# Reading a minibinder's interface with an Aha1-like domain

The starting design is a 63-residue minibinder that lays two helices and a loop against its target, the Activator of Hsp90 ATPase homologue 1/2-like C-terminal domain-containing protein from the Terrabacteria group.

Target sequence: MSRGFEAVKTVTIHATQREVWNALTNPAQVKQYLHGTEMSTDWKEGSPISWKGEWKGQSYEDKGTVLAVEPERLLRYTHWSPMGGSEDKPDNYHTVTYELAGEDGKTTLTLTQDNNPTQEEADKMANDNWGPVLNGLKESVEKQA

Starting binder: GLPKDFADFPFFLIMDLYDRLAQAERAGIATPEVRKAIVDDFERKMDLFFASHREELAEKARQ

Predicted structure:
Amino acid sequence: MSRGFEAVKTVTIHATQREVWNALTNPAQVKQYLHGTEMSTDWKEGSPISWKGEWKGQSYEDKGTVLAVEPERLLRYTHWSPMGGSEDKPDNYHTVTYELAGEDGKTTLTLTQDNNPTQEEADKMANDNWGPVLNGLKESVEKQA
Amino acid sequence: GLPKDFADFPFFLIMDLYDRLAQAERAGIATPEVRKAIVDDFERKMDLFFASHREELAEKARQ
């Protein structure tokens, strides 16, 4: 169930849905295109998921819950960061959804993230923040071809 | 105001850094000066972000 305004960003990746799915779910690939971020989860619905990073000796760890895993089609989890200044409460979590669609050798990946306070802020989140993330994923996956 | 949110998280700042570097390379403008400006801006934002986090934790401890 989405809340607030949604950030929506779509990218076309010249790779199969399986290859894009592996980049989204495989911690080793995540660490590569997220430049050292360590994702940890068993990808079971209801299980925790975490992301750990470090800057100049200062570690940080984001967390959430896996909500849906439909192999090669849909991945959904919640996300909260202690670095974001909000309290660890359900109202401060975002639901992040990846949807994959496409045909031979070409995948359209659509990301949505809810719980933005205005449409303007949701649009900035999609373009200014998620855009770079999806570009990094795309470049990483396409380089393997 | 709005709480500091996902937009300022180190994860996004790191991705922005590498995206801006890649864009400069593709555009043929990735001179040492342009690269330095991009990296300096990223480091400034990261340092401010972690300084803000430490201040927020200190504020909560005083409650």

On the binder's first helix, Phe11, Phe12 and Met15 cover a largely hydrophobic target patch that includes Leu34, Met125, Trp130 and Val133. The second helix rests on target Trp55 and Met83. All structures and binding outcomes here are computed, not measured. Each step edits the current lead, the best binder so far.

## Step 1: Phe42Ile

Which direction does binding move with Phe42Ile?

Prediction: It stays about flat. Phenylalanine lies against target Trp55, whereas isoleucine finds no lasting partner. Binder Ile14 picks up contact with Trp55, which may compensate. The starting design remains the current lead.

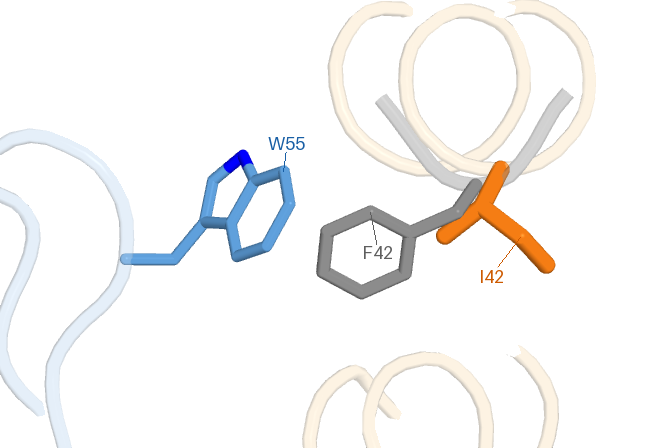
Phe42Ile beside target Trp55, with the old side chain gray, the new one orange and target residues blue. Dashes in these pictures mark polar contacts in a single prediction; the text goes by what most predictions agree on, which may be fewer bonds.

## Step 2: Pro10Leu

Is it true that Pro10Leu would leave binding unaffected?

Prediction: Yes, essentially. Proline touches target Tyr60 and Met83. Leucine, in a shifted pose, meets target Trp51, Lys52, Tyr60 and Asp62, with a backbone hydrogen bond to the last. Polar links to target Asn135 and Glu139 disappear, possibly cancelling the gains. The edit is not kept.

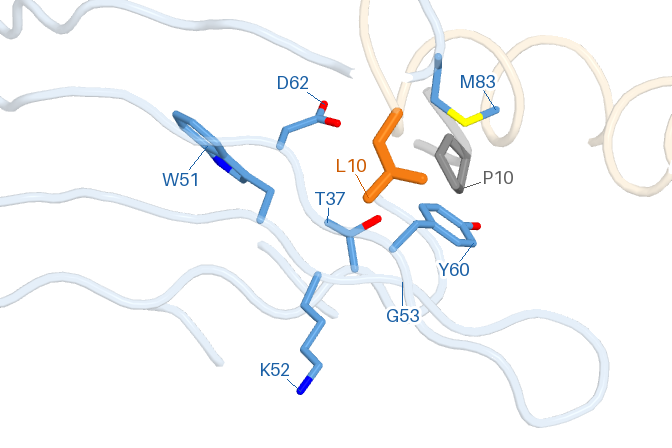
Pro10Leu near target Trp51, Tyr60, Asp62 and Met83, with the old binder overlaid on the new pose.

## Step 3: Pro3Glu

Should Pro3Glu be avoided?

Prediction: Not necessarily; it is neutral. Neither residue at this loop position makes consistent contact with the target. The current lead keeps proline.

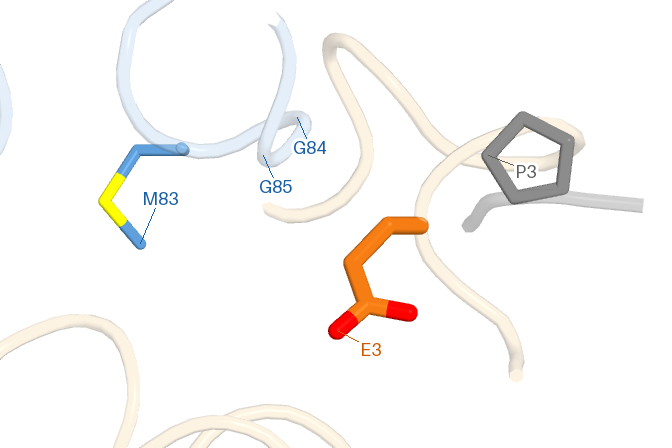
Pro3Glu with target Met83, Gly84 and Gly85, the old binder overlaid on the new pose.

## Step 4: Phe9Ser

With Phe9Ser, would the binder hold the target more firmly?

Prediction: Yes, more firmly. This loop phenylalanine presses on target Ser81 and Met83, while serine only grazes them and target Asp62. Binder Ala7 gains a backbone hydrogen bond to target Asn129, and binder Phe6 and Phe11 gain packing, though some other contacts lapse. A small polar residue may let the loop settle better. The edit is carried forward.

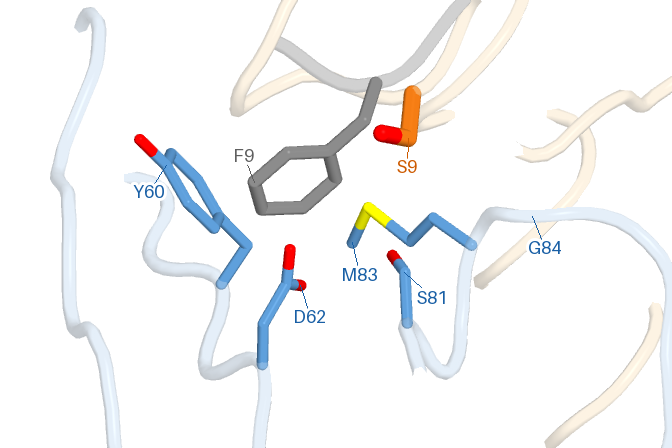
Phe9Ser near target Asp62, Ser81 and Met83.

## Step 5: His53Gly

What does His53Gly do to target engagement?

Prediction: Probably little. Histidine on the second helix leans on target Met83, and glycine gives up that contact. Binder Phe49 now meets the same methionine, perhaps making up for it. Histidine stays.

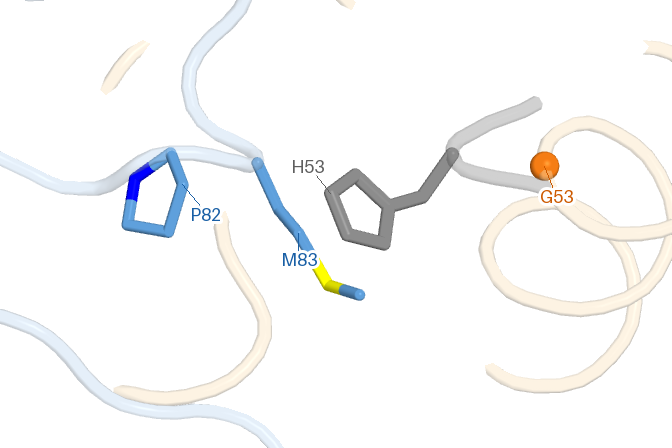
His53Gly beside target Pro82 and Met83.

## Step 6: Tyr18Gln

Which direction does binding move with Tyr18Gln?

Prediction: Downward. Both residues reach target His35 from the first helix, so the contacts alone do not explain the drop. An aromatic ring may cover the histidine better than a flexible amide does. Tyrosine stays.

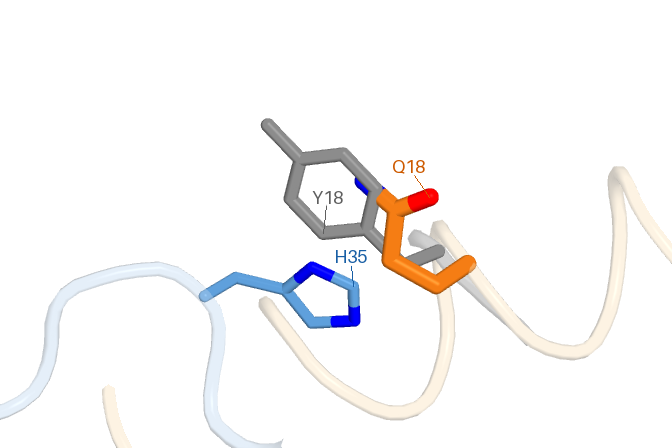
Tyr18Gln beside target His35.

## Step 7: Asp47Ser

Is it true that Asp47Ser would leave binding unaffected?

Prediction: Yes, essentially unaffected. In the current lead, this second-helix aspartate touches target Trp55. Serine does not, which suggests the contact adds little. The edit is set aside.

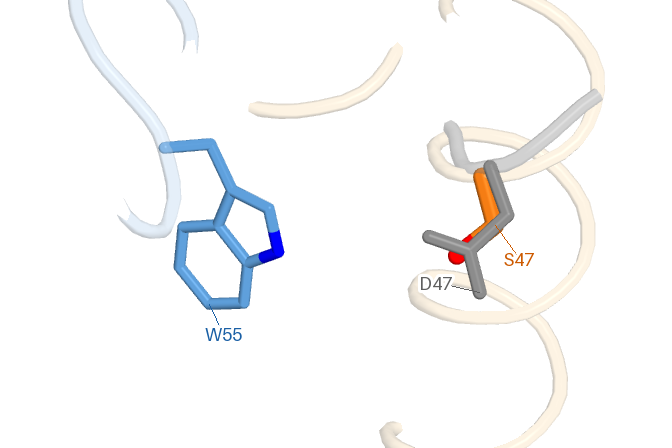
Asp47Ser near target Trp55.

## Step 8: Asp19Glu

Should Asp19Glu be avoided?

Prediction: Not necessarily; binding is about the same. The longer acid on the first helix preserves the charge and the contact with target Pro132, but loses the hydrogen bond to target Asn135, apparently at little cost. Aspartate stays.

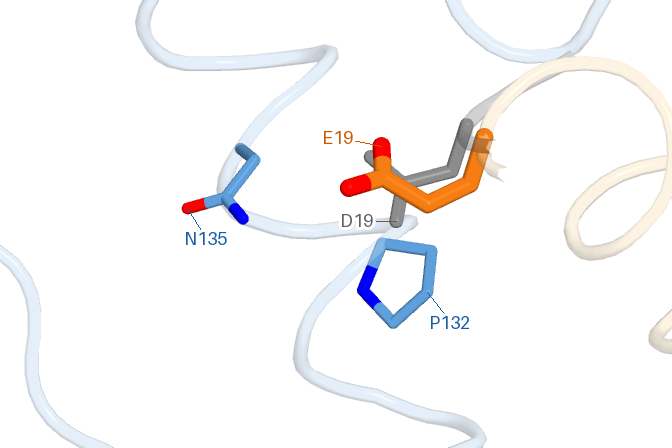
Asp19Glu beside target Pro132 and Asn135.

## Step 9: Phe12Asn

With Phe12Asn, would the binder hold the target more firmly?

Prediction: No, less firmly. The first-helix ring nestles among target Met125, Asn129, Trp130 and Val133, and asparagine retains only Asn129. A short polar side chain probably cannot cover this mostly nonpolar surface. Phenylalanine stays.

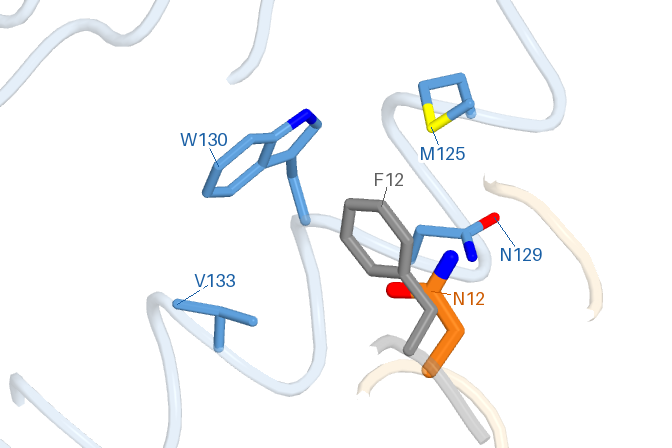
Phe12Asn among target Met125, Asn129, Trp130 and Val133.

## Step 10: Asp19Val

What does Asp19Val do to target engagement?

Prediction: Probably no change. Valine still rests on target Pro132, but its side chain cannot hydrogen-bond to target Asn135. The salt bridge from binder Arg26 to target Glu139 also goes, suggesting that neither polar link is essential. The edit is not kept.

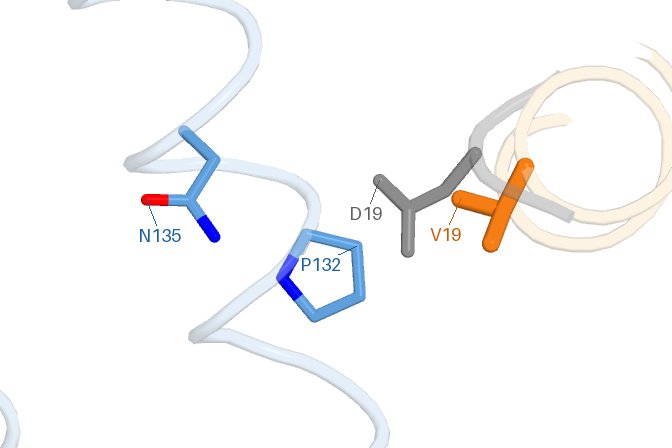
Asp19Val beside target Pro132 and Asn135.

## Step 11: Asp47Met

Which direction does binding move with Asp47Met?

Prediction: It stays about level. Methionine often packs well against aromatic rings, yet here it loses aspartate's contact with target Trp55, just as serine does. The current lead is unchanged.

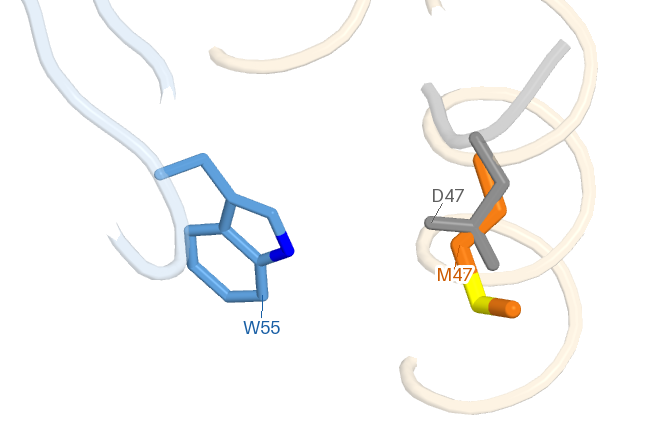
Asp47Met near target Trp55.

## Step 12: Met15Ala

Is it true that Met15Ala would leave binding unaffected?

Prediction: No, binding would rise. Methionine contacts target Leu34 and Val133, whereas alanine sits against target Pro132 and Val133. Binder Phe11, Asp19 and Phe50 gain packing with target Trp130, Asn135 and Tyr60, respectively. The benefit may come from how these other residues settle. The edit joins Phe9Ser in the current lead.

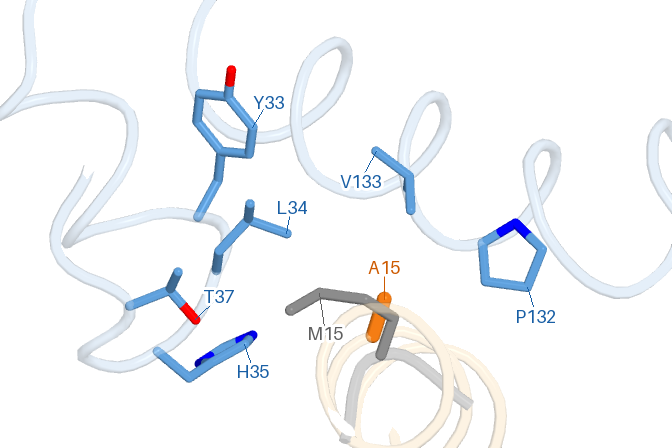
Met15Ala near target Leu34, Pro132 and Val133.

## Step 13: Lys60Gly

Should Lys60Gly be avoided?

Prediction: Not necessarily; it makes little difference. Near the end of the second helix, lysine only brushes target Glu87, so glycine, which has no stable contact, seems to forfeit little. Lysine stays.

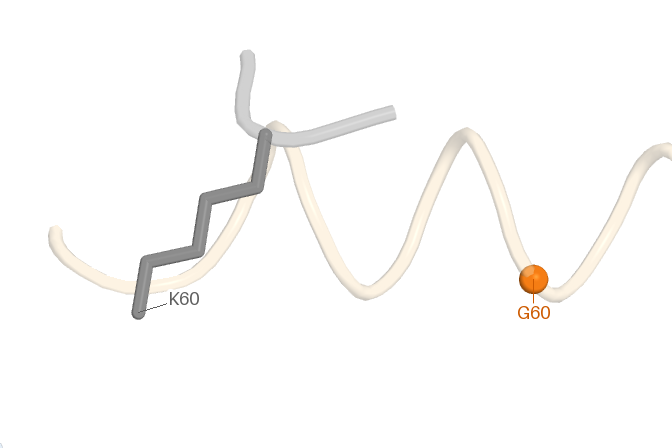
Lys60Gly, with the old binder overlaid on the new pose and no target residue near enough to draw.

## Step 14: Phe49Met

With Phe49Met, would the binder hold the target more firmly?

Prediction: Yes, more firmly. Both side chains meet target Met83 from the second helix. Binder His53 gains packing with target Pro82 and a hydrogen bond to its backbone, and binder Phe11 reaches target Val133, while a few other contacts fade. Flexible methionine may let the helix fit more closely than a rigid ring allows. The edit is carried forward.

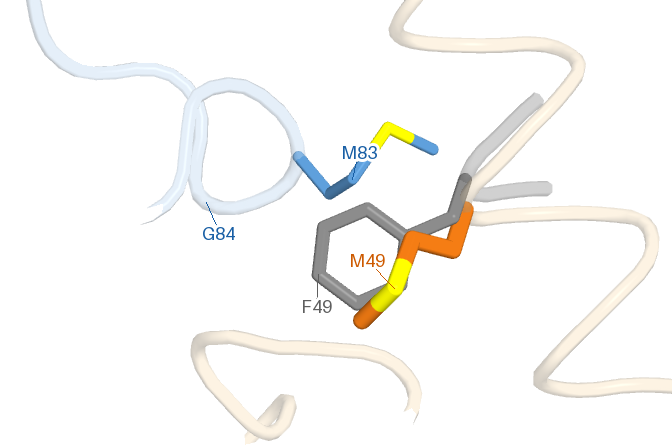
Phe49Met beside target Met83 and Gly84.

## Step 15: Asp5Gln

What does Asp5Gln do to target engagement?

Prediction: Probably nothing of note. The binder's loop loses a negative charge, but neither residue stays in touch with the target. Aspartate is retained.

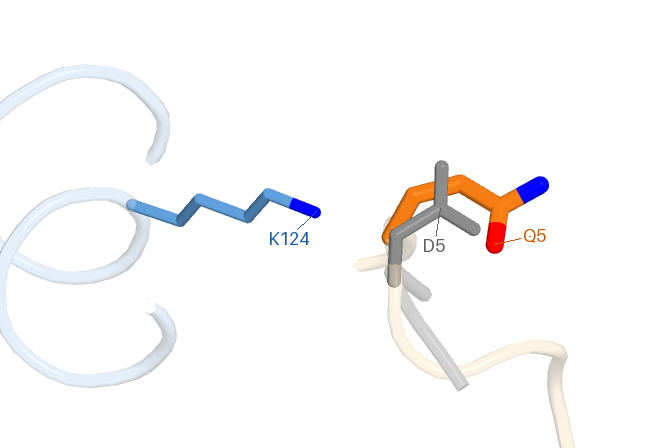
Asp5Gln with target Lys124.

## Step 16: Ala15Arg

Which direction does binding move with Ala15Arg?

Prediction: It stays about flat. Arginine keeps alanine's contacts with target Pro132 and Val133 and adds target Leu34. It also hydrogen-bonds to target His35 and the target backbone at Tyr33 and Pro132. The cost of confining a long charged chain, plus loss of the salt bridge from binder Arg26 to target Glu139, may offset these gains. Alanine stays.

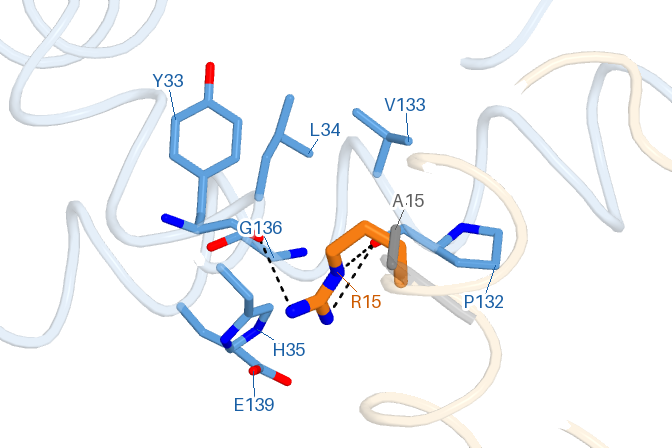
Ala15Arg among target Tyr33, Leu34, His35, Pro132 and Val133.

## The best design

The best design combines Phe9Ser, Met15Ala and Phe49Met. It is predicted to bind far better than the start, and its interface is modelled with confidence.

Final binder: GLPKDFADSPFFLIADLYDRLAQAERAGIATPEVRKAIVDDFERKMDLMFASHREELAEKARQ

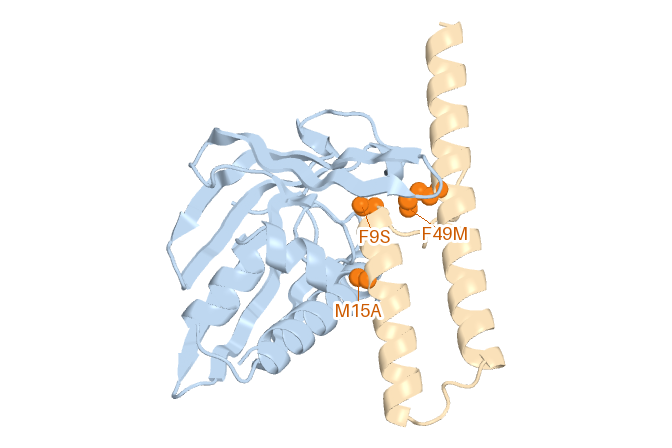
The final complex, with the target pale blue, the binder pale orange and side chains that differ from the start as orange spheres.

## What this target wants from a binder

The predictions favor aromatic residues at two first-helix positions: Phe12 against target Met125, Trp130 and Val133, and Tyr18 against target His35. Binder Phe11, Met46 and Phe50 also supply hydrophobic packing in the model, though no step tests them.

They also favor small, polar serine at binder position 9, which hydrogen-bonds to target Asp62 in the final model, and flexible, nonpolar methionine at binder position 49, against target Met83. At binder position 15, alanine is preferred to methionine, but arginine does about as well as alanine, so size alone is not the rule.

Binder positions 3, 5, 10, 19, 42, 47, 53 and 60 tolerate the single edits tried, and extra hydrogen bonds do not guarantee stronger predicted binding. The predictions argue against polar amides in place of the binder's rings at 12 and 18, phenylalanine at 9 or 49, and methionine at 15.